# Mutating a minibinder against 3-hydroxyacyl-CoA dehydrogenase

The starting design was a 65-residue minibinder that laid two helices and a loop across a β-sheet of its target, a 3-hydroxyacyl-CoA dehydrogenase from Actinomycetota.

Target sequence: MLDLFAPPVRTIAPQRAKLYLVPSTFGEDLESDEMPIPTSASELPDLHAWTMKFAVSVVEIWAGRRQPAQLIRSCHRVIYMELLRKTGSQNEIGKIRSIHQSEPLDGICESTITVRYGKRLRAMVIRLEGVDGHWLCTALRLI

Starting design: GYIYHFNATGIIVVKDEKENGGYDKEVLRKLIEFYRWRIKNSPKKYRKAYRRILNFYIKLLKKIP

Predicted structure:
Amino acid sequence: MLDLFAPPVRTIAPQRAKLYLVPSTFGEDLESDEMPIPTSASELPDLHAWTMKFAVSVVEIWAGRRQPAQLIRSCHRVIYMELLRKTGSQNEIGKIRSIHQSEPLDGICESTITVRYGKRLRAMVIRLEGVDGHWLCTALRLI
Amino acid sequence: GYIYHFNATGIIVVKDEKENGGYDKEVLRKLIEFYRWRIKNSPKKYRKAYRRILNFYIKLLKKIP
């Protein structure tokens, strides 16, 4: 399944209005790839704690206060490259306000985290997939 | 909703706020638009779950005065 196209490639792929890649580069998705083995959520690190630590790292990276390389093993390659491009794109560290999580399928977690930037409230959308005994971010977007 | 916060020491601080304390109408409208898009652009196996997420945000929007 190709849900990785939520992070449009705003910089290089002219397939969407502003910058985002339409969902072709993830067509080989982790579910259909014979190398990565899906991992049940019950066999993975605590989802809530992991998600919050990841989200804190992301808002710090976006503010230029954390090196994106710290998340290189936590992100699908395309997500990591987008984090590199977005490093320092926010002028402050966003304040995390709330989290809503759901598991549409076993080992796949959708999280929506609201983040305050000054007077504005925005949302970080994260998709995590359990792969080879660890969580891997396969979608990340600030809306 | 609840607000979750990690500080530099890794301690989780959970605040209880009003149901809409971590949301406002603007962000909810964007989330609704995003999940409508996602339903249209996702394989069938995800669509039921994404519709439940969409409905959650629609209900939350109705609760904000």

On the binder's first helix, Val27, Leu31 and Phe34 covered a hydrophobic patch formed by target Leu121, Ala123, Val125 and Ile143. Binder Tyr35, Arg38 and Tyr50 converged on target Glu110, while the second helix also reached target His100, Pro104 and Leu105. All structures and effects on binding here are computed predictions, presumably reasonable but not measured.

## Round 1: G10K + V14Y

G10K + V14Y was predicted to stabilize the complex and became the working design. Neither loop position had held a steady contact; now Lys10 grazed target Gln101 to Glu103, and Tyr14 grazed target Ser98 and Ile99. The binder shifted, and its Asp16 formed a salt bridge with target Arg97, so the benefit may have been partly indirect.

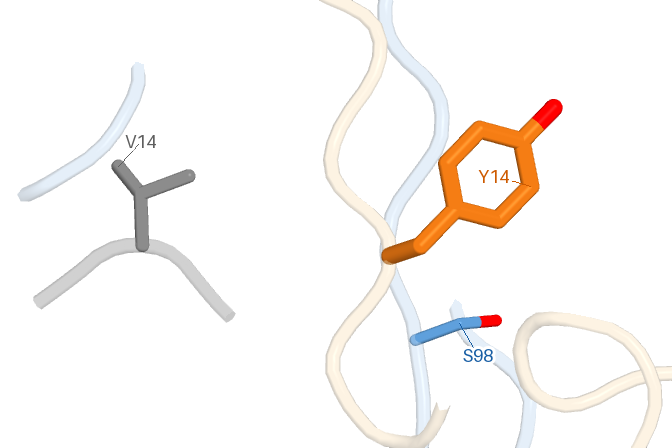
V14Y beside target Ser98, with the old side chain gray, the new one orange and target residues blue. These views use one predicted model apiece and draw its polar contacts as dashes; the discussion ignores those that don't recur across predictions.

## Round 2: R38L + Y50L

With R38L + Y50L the modelled interaction got weaker, and the pair was dropped. Binder Arg38 had formed a salt bridge with target Glu110, and Tyr50 a hydrogen bond. Leucine can supply neither, and binder Tyr35 also lost its bond to that glutamate. Covering a carboxylate while removing its polar partners was the likely cost.

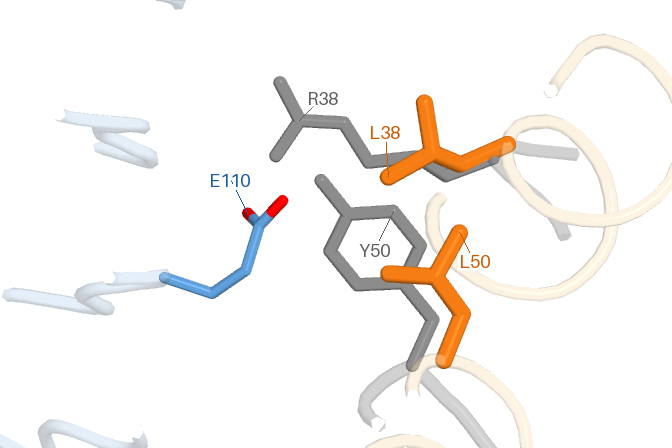
R38L and Y50L around target Glu110.

## Round 3: H5W + K30E

H5W + K30E left predicted stability about the same and was not kept. On the binder's strand, Trp5 brushed target His48, where histidine had lacked a steady partner. Glu30 removed a positive charge near target Arg120 but made less contact with target Ile143 than lysine had, so small effects may have cancelled.

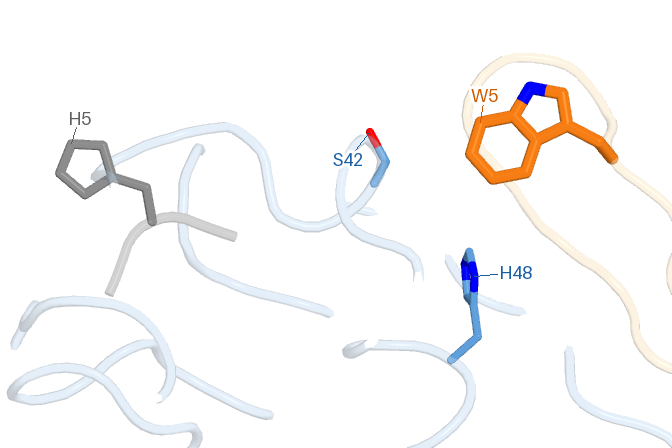
H5W with target Ser42 and His48.

## Round 4: H5F + V27D

H5F + V27D was predicted to destabilize the complex greatly and was discarded. The binder could no longer be placed reliably. Its His5 had made no steady contact, but Val27 had nestled against target Thr114, Leu121, Arg122 and Ala123. Burying a charged aspartate in that largely nonpolar site was the more plausible cause.

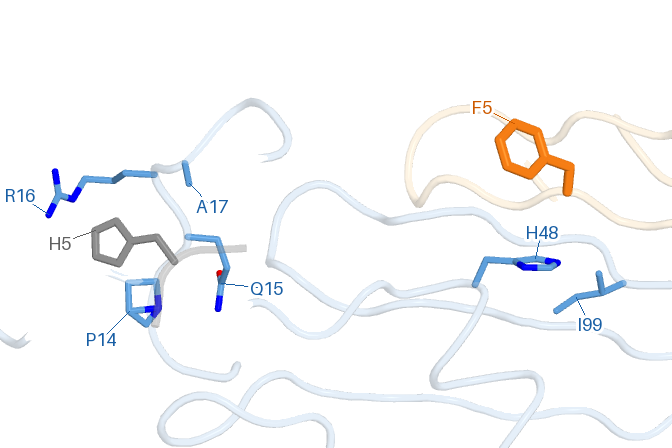
H5F overlaid on the earlier pose, near target Pro14 to Ala17, His48 and Ile99.

## Round 5: Y46L + L60Y

The modelled interaction got stronger with Y46L + L60Y, and both entered the working design. On the second helix, Tyr46 had rested on target Ile108, whereas Leu46 settled against target Pro104 and Leu105, a nonpolar loop suited to an aliphatic side chain. Binder position 60 had no lasting contact before or after, though a contribution from it could not be excluded.

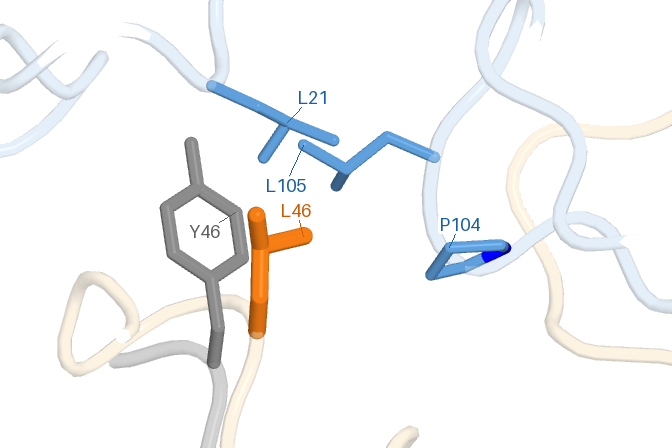
Y46L among target Leu21, Pro104 and Leu105.

## Round 6: R38L + F56A

R38L + F56A weakened the modelled interaction and was set aside. Binder Leu38 gave up the salt bridge to target Glu110 for a glancing contact with target Val22, and Ala56 no longer reached target His100 as phenylalanine had. Both variants lacking Arg38 had now fared worse, suggesting that its charge mattered, although neither isolated it.

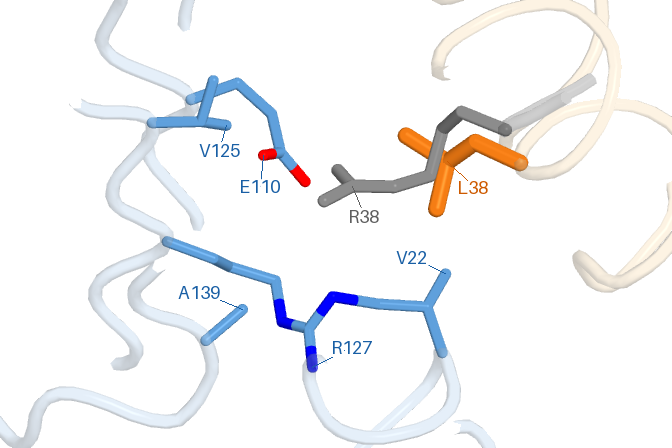
R38L with target Val22, Glu110, Val125, Arg127 and Ala139.

## Round 7: I11A + E26Q

I11A + E26Q made little difference to predicted binding, so the working design stood. Shortening binder Ile11 removed its contact with target His100, while Gln26 skimmed target Arg120 just as glutamate had. A new salt bridge between binder Glu19 and target Arg97 may have offset any loss.

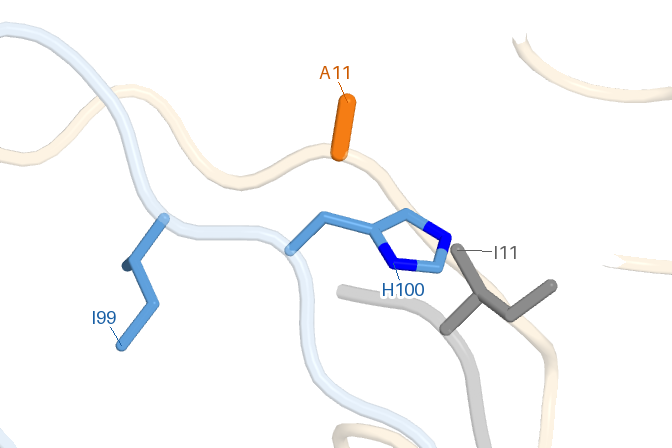
I11A beside target Ile99 and His100.

## Round 8: I12L + Y50Q

Predicted stability held roughly level with I12L + Y50Q, which was not adopted. Binder position 12 lost its backbone hydrogen bond to target Gln101 and only brushed target Ser98 and Ile99. Binder Gln50 kept both the packing and the hydrogen bond with target Glu110, hinting that a donor mattered more here than an aromatic ring.

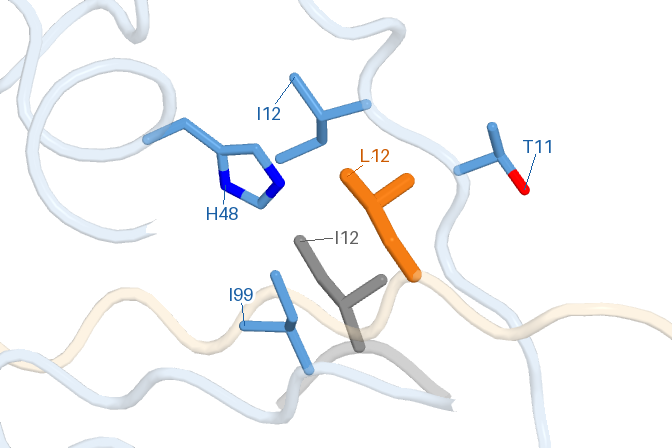
I12L with target Thr11, Ile12, His48 and Ile99.

## Round 9: I11L + Y23L

I11L + Y23L was predicted to destabilize the complex and was rejected. Like their predecessors, binder Leu11 lay against target His100 and Leu23 against target Thr114. Binder Val27 lost touch with that threonine, but other contacts formed, so the contacts did not clearly explain the decline.

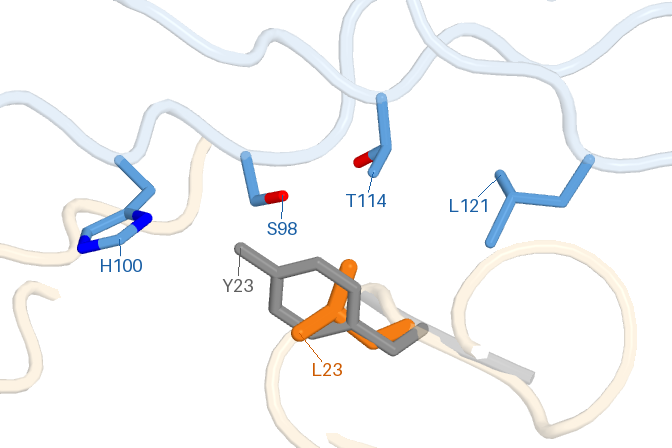
Y23L among target Ser98, His100, Thr114 and Leu121.

## Round 10: H5R + K10T

After H5R + K10T the modelled interaction was essentially unchanged, and neither mutation was retained. Binder Thr10 replaced lysine's light contacts with packing against target His48 and a backbone hydrogen bond to target Gln101. Binder Arg5 lost histidine's faint contact with target Glu103. The closer fit at position 10 brought no evident net gain.

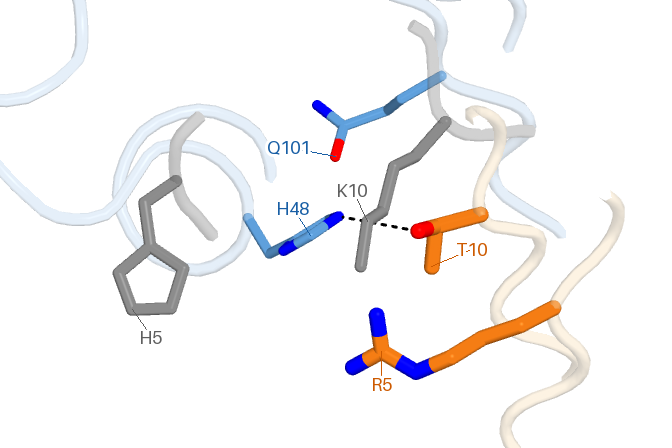
K10T and H5R with target His48 and Gln101.

## Round 11: F34E + Y50R

F34E + Y50R made the modelled interaction much weaker and was discarded. No dependable arrangement of the complex emerged. Binder Phe34 had covered target Val125 and Ile143, a poor setting for glutamate. Arginine might in principle have replaced Tyr50 as a partner for target Glu110, making F34E the likelier, though unproven, cause.

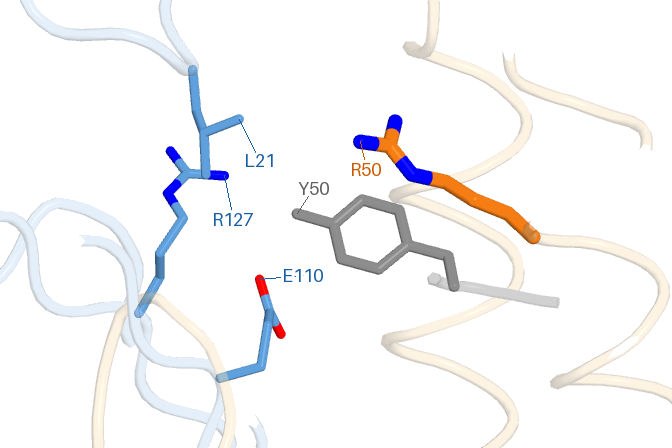
Y50R overlaid on the earlier pose, with target Leu21, Glu110 and Arg127.

## Round 12: Y4M + Y35L

A large destabilization was predicted for Y4M + Y35L, and the working design stayed as it was. The binder's placement became uncertain. Its Tyr4 had lacked a steady contact at this stage, whereas Tyr35 had hydrogen-bonded to target Glu110 and Thr112. Leucine offered neither those bonds nor a broad ring, which may explain the loss.

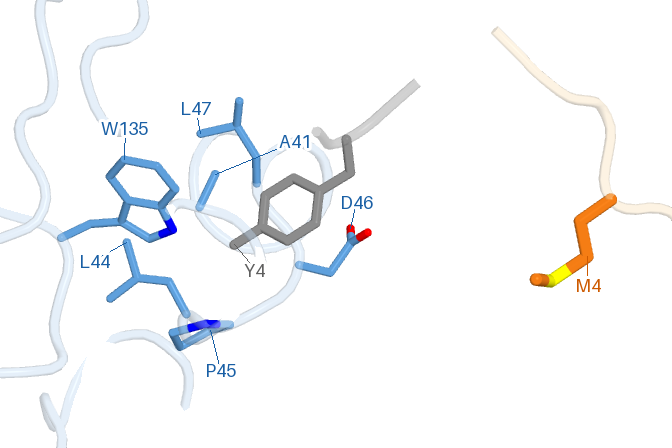
Y4M overlaid on the earlier pose, near target Ala41, Leu44 to Leu47 and Trp135.

## Round 13: H5N + I11Y

H5N + I11Y was predicted to be about neutral and was not carried forward. Binder Asn5 gave up a marginal contact with target Glu103, and Tyr11 leaned on target His100 as isoleucine had. The larger ring apparently added little.

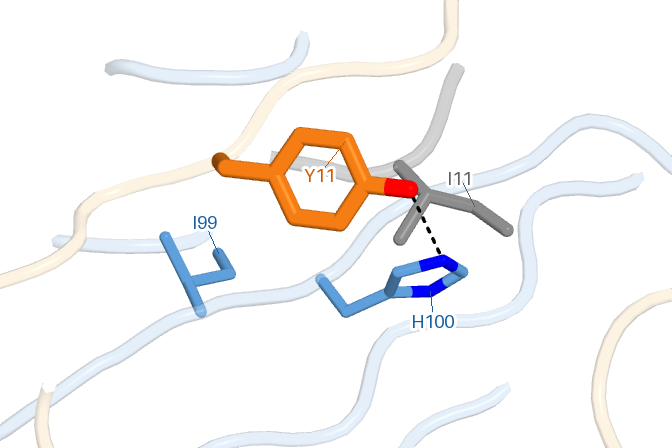
I11Y beside target Ile99 and His100.

## Round 14: K10G + D16L

The modelled interaction got far weaker with K10G + D16L, so both were dropped. Binder Lys10 had only grazed target Gln101 to Glu103, and Asp16 target Arg97, yet the variant had no well-defined placement. Such light contacts did not explain the result, especially as the starting design had also carried Gly10. An altered loop conformation was one possibility.

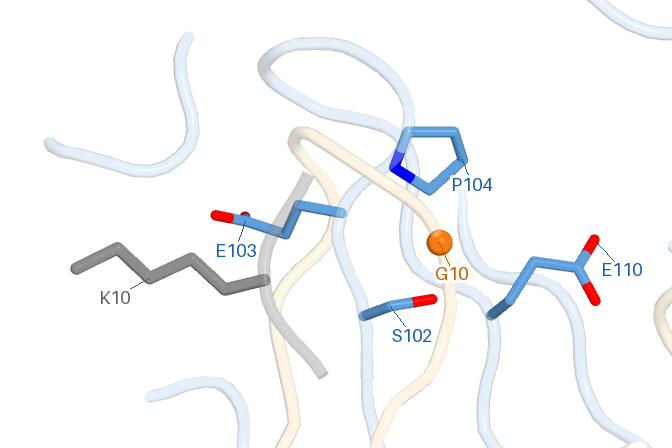
K10G overlaid on the earlier pose, with target Ser102, Glu103, Pro104 and Glu110.

## Round 15: Y2F + Y4H

Y2F + Y4H left the modelled interaction about as strong as before and was not kept. Neither binder position engaged the target steadily before or after. Contacts gained elsewhere, including binder Tyr57 against target His100, brought no clear benefit.

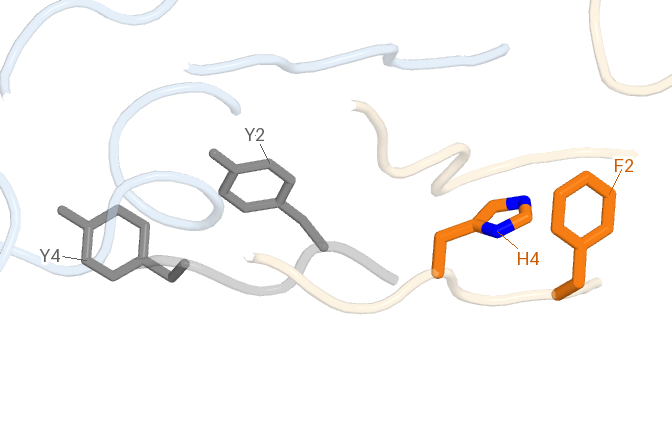
Y2F and Y4H, with no target residue close enough to be drawn.

## Round 16: Y35W + I53T

Y35W + I53T was predicted to stabilize the complex and joined the working design. Binder Trp35 traded tyrosine's hydrogen bonds to target Glu110 and Thr112 for packing against that glutamate. Binder Thr53 stayed on target His100 but left Glu110, and binder Tyr57 gained contact with the histidine. Taken with round 12, this suggested that position 35 needed aromatic bulk more than a hydroxyl, although Thr53 or the accompanying shift could have supplied the gain.

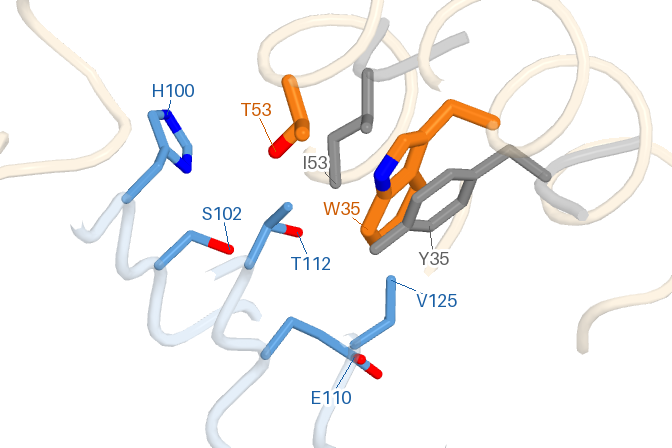
Y35W and I53T with target His100, Ser102, Glu110, Thr112 and Val125.

## Round 17: Y23R + V27M

Y23R + V27M sharply weakened the modelled interaction and was rejected. Binder Tyr23 had hydrogen-bonded to target Ser98 and rested on Thr114; arginine turned instead to target Lys119. Binder Met27 kept valine's partners and added target Ala123, but binder Glu19, Gly22 and Leu31 lost their links to target Arg116, Thr114 and Ile143, respectively. The new side chains may have dislodged the loop and adjoining helix.

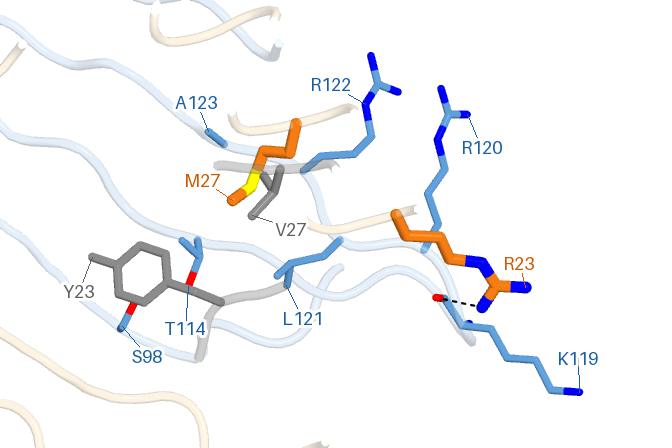
Y23R and V27M with target Ser98, Thr114 and Lys119 to Ala123.

## The final design

The best design came from round 16 and carried G10K + V14Y + Y35W + Y46L + I53T + L60Y.

Final sequence: GYIYHFNATKIIVYKDEKENGGYDKEVLRKLIEFWRWRIKNSPKKLRKAYRRTLNFYIKYLKKIP

Its modelled interaction was far stronger than the starting design's, and its interface was predicted with confidence. Binder Ile3 and His5 now paired through their backbones with the target strand from Arg97 to Gln101, while binder Tyr2 and Tyr4 lay against target His48 and Ile99. None of those four binder residues had been changed.

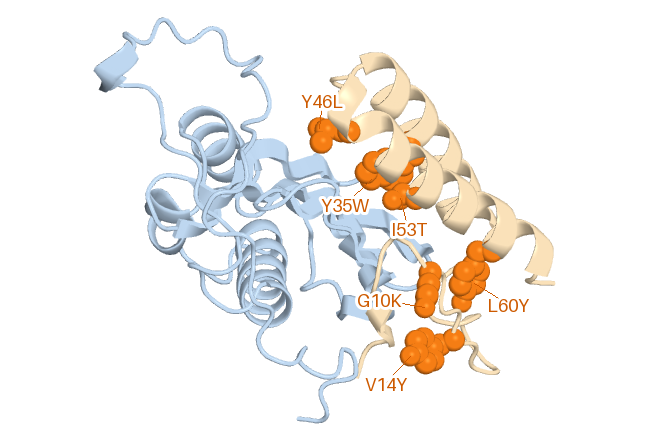
The final complex, with the target pale blue, the binder pale orange and side chains that differ from the start as orange spheres.

## What this target wants from a binder

Because mutations came in pairs, preferences at single positions remain inferences. The predictions favor nonpolar cover for the target patch from Leu121 to Ile143, supplied by a compact Val27, Leu31 and Phe34 on the binder. Around target Glu110, they favor a positive charge at binder position 38, a hydrogen-bond donor such as tyrosine or glutamine at 50, and a large aromatic at 35. At the edges, they favor binder Tyr23 against target Ser98 and Thr114, leucine at 46 against target Pro104 and Leu105, and binder Thr53, Phe56 and Tyr57 around target His100.

Binder positions 5 and 11 tolerated several side chains, at least before the final strand pairing appeared. The predictions argue against acidic residues at binder positions 27 or 34, leucine in place of the partners of target Glu110, replacing binder Tyr23, and assuming that a loop with light contacts can be changed freely.